# Reshaping a nanobody against a Fels-1 prophage-like protein

A threonine on a strand of the target, the Fels-1 prophage-like protein from Photobacterium, holds a stretch of nanobody backbone through hydrogen bonds. Nearby lie a largely hydrophobic patch on and around a helix, and a loop rich in acidic residues. All structures and binding effects here are computed rather than measured, and may be mistaken.

Target sequence: MALFVGFGWVQATPELGGSVYSPDKGVICDKVSGFCVDQYGISMGFTKEFLGQDAETKLMEKINQAGTEKFDAARYTFSNSVYCDSEQRTCFEDYDSDNLASDYIQILFPE

Starting nanobody (VHH): EVQLVESGGGLVQPGGSLRLSCAASGRPLSYLFTAWYRQAPGKGRELVAGINPAGKTKYADSVKGRFTISRDNAKNTLYLQMNSLRPEDTAVYYCAAGDLAGFGPNPYDEDDMDYWGQGTLVTVSS

Predicted complex (target, then binder):
């Protein structure tokens, strides 16, 4: 939903649900889960940039705990249950839903 | 560190009701994917109901319409209201919470749950 405020347009970031927001073009962050993503998936660099060093450190710890066999940066679920697959370039309202999360797709996979 | 303590189990007649509680310490449950699992004698442990940080719930098909999961953030407590109980609901019920949500499609995968209570027994019998 866009808000217009006189001269010098201000567009509010679309509501992505709960603690999930888009701080920059092509990026979505989740303050509760503690990660940011881009078109390729979970991004350590953007996590540090937008959520801070503590978030990056905790994310690294979670990745180390999960191990290389379980960690997949391209398939992830936000704290509001929206599920994205960067290889298929799609998002759903839930991992078992056929309903697309169109706002997420538009941000992460615009073409 | 998160500690989870279940209570409220017991013996109840078919058709009866029980309310399970899971008191948490260490971290707010509103930051975690939290769920109730159950394990009947001789069977594997299964998801009963889950609730995510945003408050969205999920239920196993076998309990839909009879059980309700809820979370009281002020008390940092997870609840399971069980109505219309049946003998097949007899099981040890476990409270679980996970920090590893976000690594894959199903945050309620048992392997993604980091913290577990010791369980509370529910017996549904005449």
């Amino acid at each position: 939903m866009a808000l217009f405020v006189g001269f010098g347009w201000v567009q509010a970031t679309p509501e992505l649900g709960g603690s999930v927001y888009s701080p920059d073009k092509g990026v979505i962050c989740d303050k509760v889960s503690g990660f940011c993503v881009d078109q390729y998936g979970i991004s350590m660099g953007f996590t540090k940039e937008f959520l801070g060093q503590d978030a990056e450190t905790k994310l690294m710890e979670k990745i180390n705990q999960a191990g290389t066999e379980k960690f997949d940066a391209a398939r992830y679920t936000f704290s509001n249950s929206v599920y994205c697959d960067s290889e298929q370039r799609t998002c759903f309202e839930d991992y078992d839903s056929d309903n697309l999360a169109s706002d997420y797709i538009q941000i992460l996979f615009p073409e | 560190e998160v500690q989870l303590v279940e209570s409220g189990g017991g013996l109840v007649q078919p058709g009866g009701s029980l309310r399970l509680s899971c008191a948490a310490s260490g971290r707010p449950l509103s930051y975690l994917f939290t769920a109730w699992y159950r394990q009947a004698p001789g069977k594997g442990r299964e998801l009963v109901a889950g609730i995510n940080p945003a408050g969205k719930t999920k239920y196993a098909d076998s309990v839909k319409g009879r059980f309700t999961i809820s979370r009281d953030n002020a008390k940092n407590t997870l609840y399971l209201q069980m109505n219309s109980l049946r003998p097949e609901d007899t099981a040890v019920y476990y409270c679980a919470a996970g920090d590893l949500a976000g690594f894959g499609p199903n945050p309620y995968d048992e392997d993604d749950m980091d913290y577990w209570g010791q369980g509370t027994l529910v017996t549904v019998s005449s």

Numbering runs sequentially along each chain and follows no antibody scheme. The threonine is the target's T77, and its partners are G102, G104 and P105 in the binder's CDR3. In the same loop, F103 lies against the hydrophobic patch, while CDR2 offers K56 and K58 to the target's acidic loop. Each variant is made from the running best and compared with it.

## 1. Y31F

With Y31F in CDR1, predicted binding is essentially unchanged, and the starting design remains the running best. Tyrosine only grazes the target's V32, whereas phenylalanine, lacking the hydroxyl, settles against it. Elsewhere, binder D112 loses its salt bridge to target K70, which may offset any benefit.

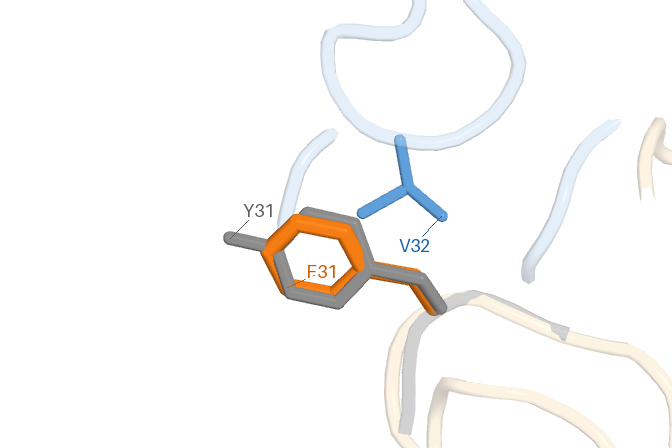
Y31F beside target V32, with the old side chain in gray, the new one in orange and the target in blue. Each close-up shows one of several predicted models, with close polar atoms joined by dashes; the text counts only contacts that most of the models share.

## 2. L100S and N106Y

Together, the CDR3 replacements L100S and N106Y are expected to reduce affinity sharply, and neither is kept. Originally, L100 rests on target K62 and N106 on target Y95, but the variant cannot be placed reliably. Serine gives up hydrophobic surface and tyrosine adds bulk, so either could be responsible.

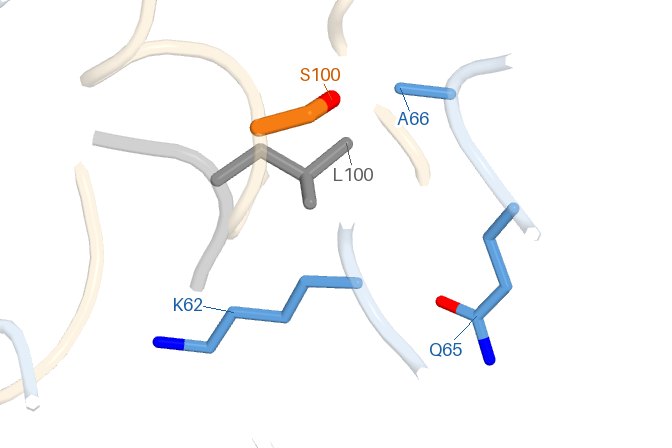
L100S with target residues K62, Q65 and A66.

## 3. D114G

D114G, late in CDR3, ranks higher and becomes the running best. Neither aspartate nor glycine keeps steady contact with the target, so local contacts do not explain the gain. Binder N52 does acquire a hydrogen bond to the backbone of target N80. Removing a charge or loosening the loop may help indirectly.

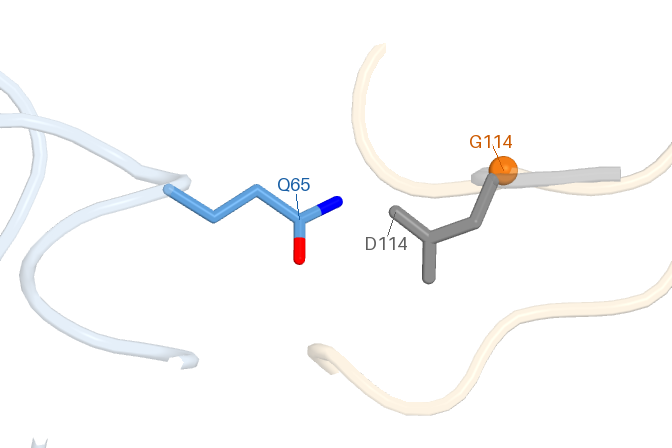
D114G with target Q65.

## 4. P105G

Predicted binding is reduced by P105G in CDR3, so proline stays. Its ring lies against the target's Y83 and Y95, a common pairing of proline with aromatic rings. Glycine keeps the backbone hydrogen bond to target T77 but loses this packing, and probably makes the loop floppier. Binder G104 and N52 also lose hydrogen bonds to target T77 and N80, respectively, although binder D99 now meets target K62.

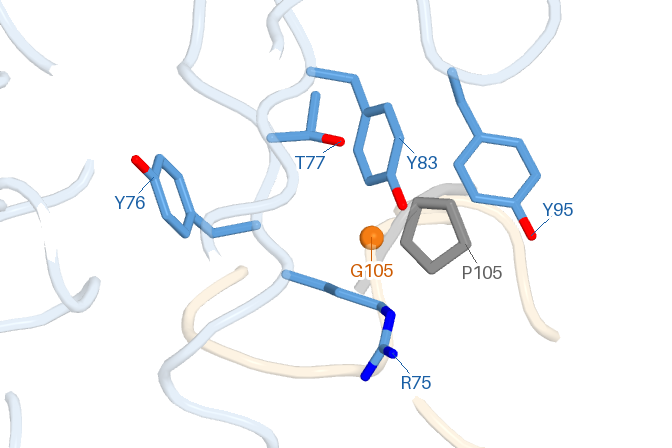
P105G among target residues T77, Y83 and Y95.

## 5. P53T

The CDR2 replacement P53T ranks far lower and is dropped. Proline nestles against the target's V32 and S79; with threonine, no dependable binding arrangement emerges. Proline restricts its own backbone, so it may be holding CDR2 in a shape that suits this surface.

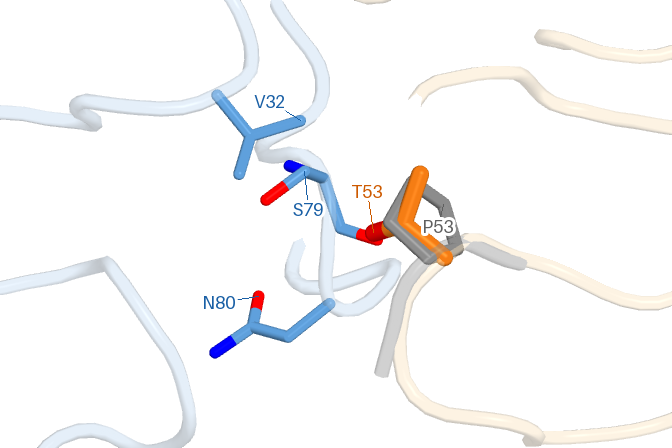
P53T with target residues V32, S79 and N80.

## 6. N52D and A101G

Combining N52D in CDR2 with A101G in CDR3 is expected to enhance affinity, and both join D114G in the running best. Like asparagine, D52 contacts target N80 and hydrogen-bonds to target S81, but its bond to the target backbone moves from N80 to S81. A carboxylate is well suited to accepting bonds from a serine's hydroxyl and backbone NH. Binder position 101 only brushes target T77, before and after. The visible change is at 52, but neither replacement is tested alone.

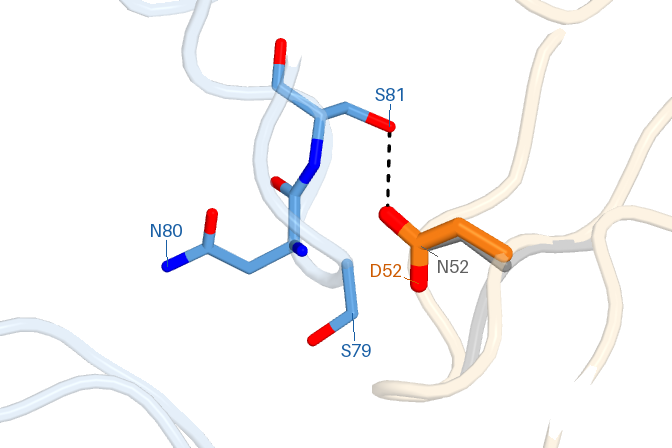
N52D alongside target residues S79, N80 and S81.

## 7. A54S

A54S in CDR2 leaves predicted binding about the same, and alanine is retained. Both small side chains sit against target N80. The variant lacks the backbone hydrogen bond that A54 makes to target S79 in the running best, and also the bond from binder N106 to target Y95, suggesting that neither is decisive.

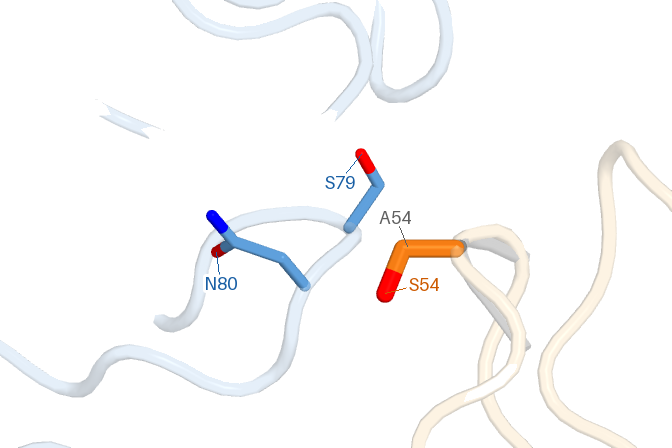
A54S next to target S79 and N80.

## 8. P105L and N106S

The variant carrying P105L and N106S in CDR3 ranks much lower and is set aside. In the running best, P105 meets the target's Y83 and Y95, while N106 touches and hydrogen-bonds to that same Y95. The variant has no trustworthy modelled position. Leucine is hydrophobic but cannot constrain the backbone as proline does, and serine is shorter than asparagine; either might matter.

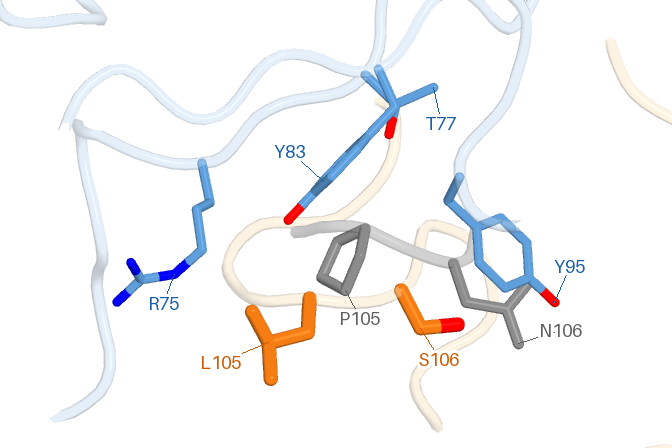
P105L and N106S with target residues R75, T77, Y83 and Y95.

## 9. L100V and P105H

L100V with P105H, both in CDR3, is expected to reduce affinity, and the running best stands. Position 100 leaves target K62 for target S33 and S79. Histidine only skims the target's T77 and Y95, giving up proline's packing and backbone bond. Binder G102 and G104 also lose their bonds to T77, and binder F103 leaves target L59. The whole loop appears to shift, though the cause cannot be assigned to one replacement.

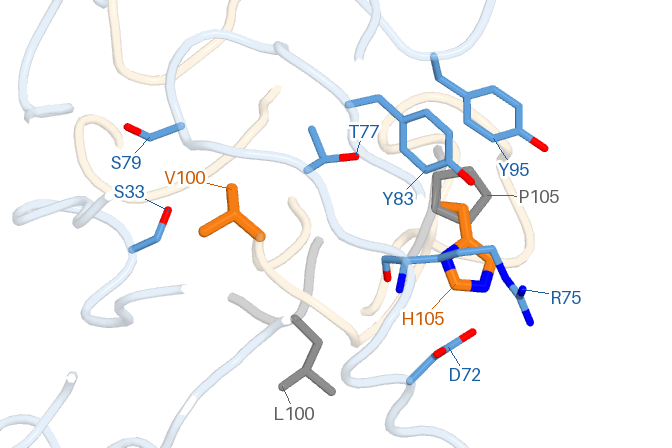
P105H and L100V with target residues including S33, T77, S79, Y83 and Y95.

## 10. F33M and K56Y

Predicted binding is greatly reduced when F33M in CDR1 accompanies K56Y in CDR2, so both are discarded. Binder F33 normally leans on target S79, while K56 forms a salt bridge with target D94 and a hydrogen bond to the backbone of target E93. The variant yields no reliable complex. Tyrosine cannot supply the positive charge, but losing the ring at 33 may also contribute.

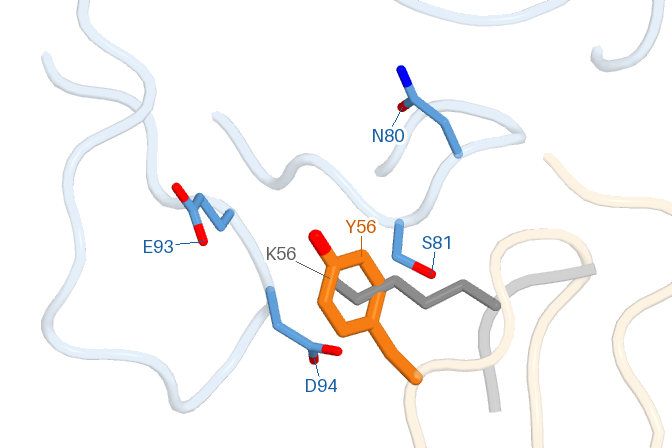
K56Y with target residues N80, S81, E93 and D94.

## 11. F103M

F103M in CDR3 ranks lower and is not carried forward. Phenylalanine spans the target's I42, L59, K62, I63, A66 and F71, of which methionine reaches only K62 and F71. Binder L100 loses its contact with target K62, and binder G102 and G104 lose backbone bonds to target T77 and R75, respectively. A broad, rigid ring seems to fill this patch and steady the loop better than a slender, flexible chain.

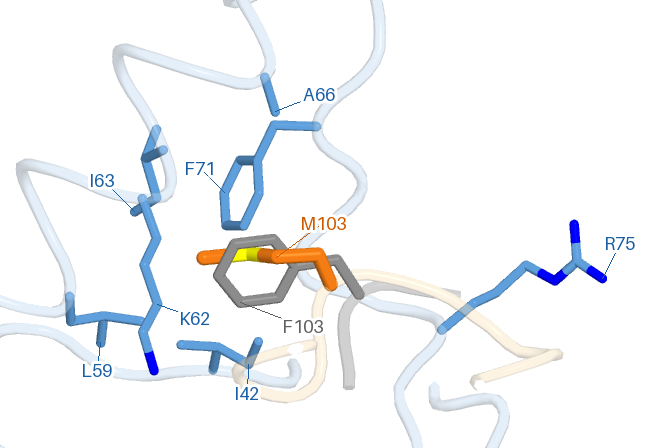
F103M amid target residues I42, L59, K62, I63, A66 and F71.

## 12. N106P

The CDR3 replacement N106P is expected to reduce affinity, so asparagine remains. Proline still touches target Y95 but makes no hydrogen bond to it. That bond also disappears in variant 7 at no evident cost, so the neighbors offer a likelier explanation: binder P105 loses its bond to target T77 and its packing against target Y83, and binder L100 parts from target K62. Consecutive prolines may distort the loop.

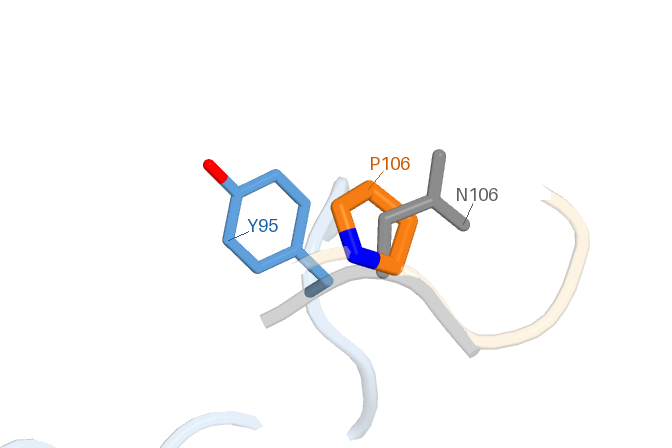
N106P beside target Y95.

## 13. P53V

With P53V in CDR2, predicted binding is strongly reduced, and proline is kept. Valine preserves the contacts with target V32 and S79 and even adds a backbone hydrogen bond to S79, while binder N106 loses its bond to target Y95. These contacts do not explain so large a drop. Since threonine also fares badly here, proline's backbone constraint is plausibly what counts.

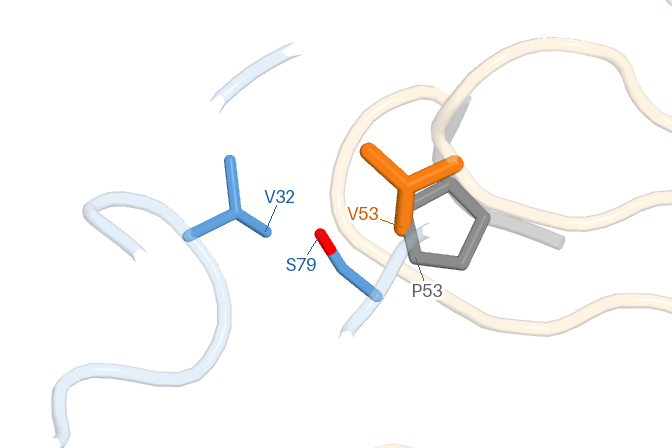
P53V with target V32 and S79.

## 14. A54K and P105D

Pairing A54K in CDR2 with P105D in CDR3 gives a variant that ranks far lower and goes no further. Beforehand, A54 meets target S79 and N80, and P105 meets target T77, Y83 and Y95; afterward, the binder's placement is uncertain. A carboxylate probably substitutes poorly for proline against aromatic rings, though the long, charged lysine may share the blame.

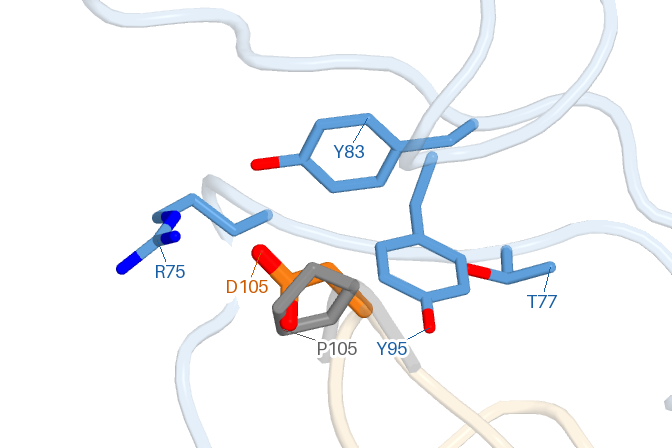
P105D, with the variant laid onto the earlier design's pose, near target R75, T77, Y83 and Y95.

## 15. G104L

G104L in CDR3 ranks about level with the running best, which keeps its glycine. Leucine retains the backbone hydrogen bond to target T77 and trades the one to target R75 for packing against target K70. Binder F103 gains target F35 but loses L59, and binder N106 loses its bond to target Y95. There appears to be room for a side chain, with gains and losses roughly cancelling.

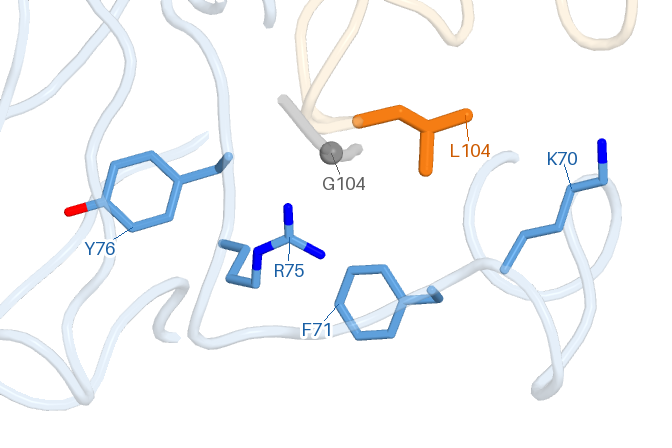
G104L with target residues K70, F71, R75 and Y76.

## 16. D112Y

Predicted binding is improved by D112Y in CDR3, which enters the running best. The aspartate, salt-bridged to target K70 at the start, by now hardly reaches it. Tyrosine packs against this lysine and hydrogen-bonds to its backbone; a ring can make good use of lysine's long hydrocarbon stem. Binder D111 also settles against K70, and binder F103 gains a backbone bond to target D72 as G104 loses its bond to target R75. Close packing may serve better here than a loose charge pair.

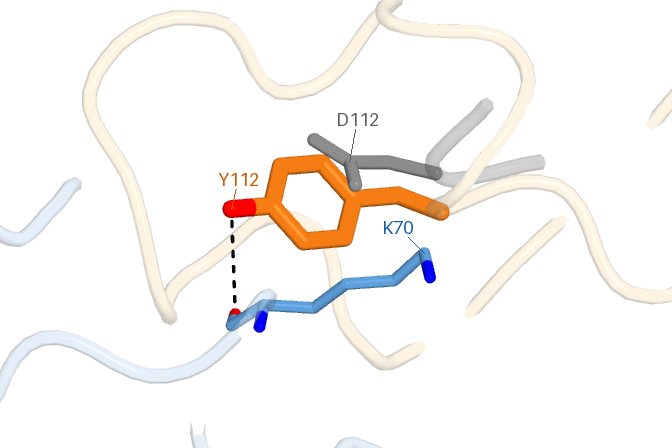
D112Y beside target K70.

## 17. A54S

Made on the running best that now includes Y112, A54S is expected to leave affinity much as it is and is not adopted. Serine, like alanine, rests on target N80. New contacts from binder K56 to target S81 and from binder D99 to target K62 bring no clear advantage.

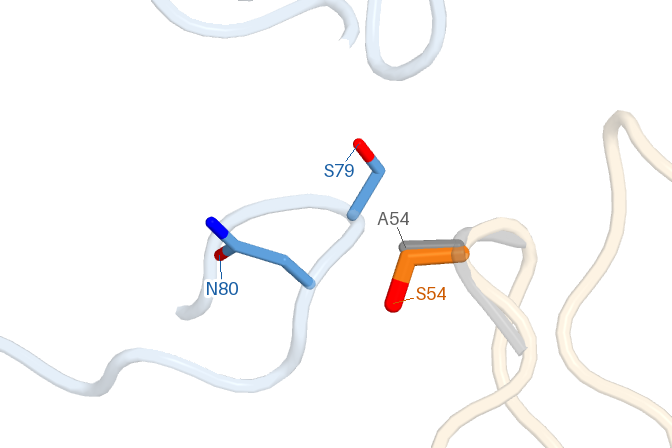
A54S with target S79 and N80.

## 18. Y31W and A54N

Y31W in CDR1 and A54N in CDR2 together rank about the same as the running best, and neither is taken up. Tryptophan lies against target V32, as tyrosine does by this stage. Asparagine keeps the contact with target N80 and adds a backbone hydrogen bond to target S79. Both positions seem tolerant, although opposing effects could be cancelling.

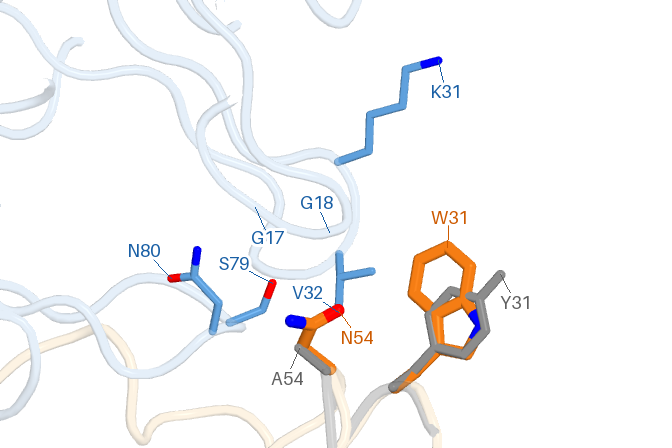
A54N and Y31W with target residues including V32, S79 and N80.

## The final design

The best design overall is variant 16, carrying N52D, A101G, D112Y and D114G. It ranks far higher than the starting nanobody, and its interface is predicted with confidence.

Final sequence: EVQLVESGGGLVQPGGSLRLSCAASGRPLSYLFTAWYRQAPGKGRELVAGIDPAGKTKYADSVKGRFTISRDNAKNTLYLQMNSLRPEDTAVYYCAAGDLGGFGPNPYDEDYMGYWGQGTLVTVSS

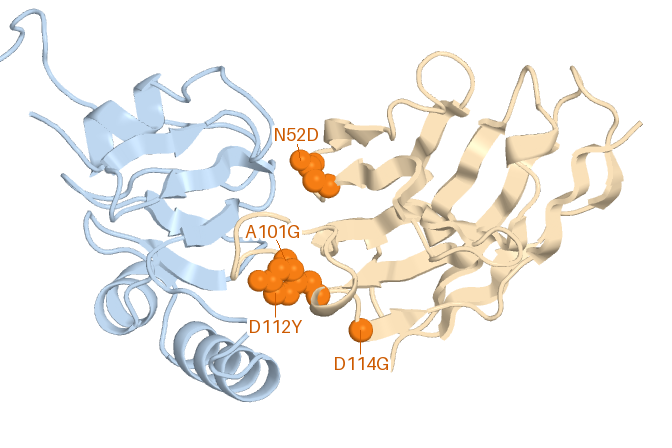
The whole final complex, with the target in pale blue, the binder in pale orange and the side chains that differ from the start as orange spheres.

## What this target wants from a binder

The predictions favor a CDR3 that lays its backbone along target T77, sets phenylalanine at 103 into the hydrophobic patch, and presents proline at 105 to target Y83 and Y95. Tyrosine at 112 is preferred to aspartate against target K70, and glycine at 114 helps without steady contact. Leucine at 100 covers the target's helix at K62, Q65 and A66, although its contribution is never isolated.

In CDR2, the predictions favor proline at 53 against target V32 and S79. Aspartate at 52, which arrives together with glycine at 101, bonds to target S81, and the retained lysines at 56 and 58 complement target D94 and D96. Binder positions 31, 54 and 104 appear more forgiving, accepting other aromatic rings, small polar residues and leucine, respectively.

The changes to avoid, according to these models, are replacing the proline at 53 or 105, adding one at 106, and exchanging the ring at 103 for a flexible chain. Preserving loop shape and close packing appears to matter more than adding an isolated hydrogen bond.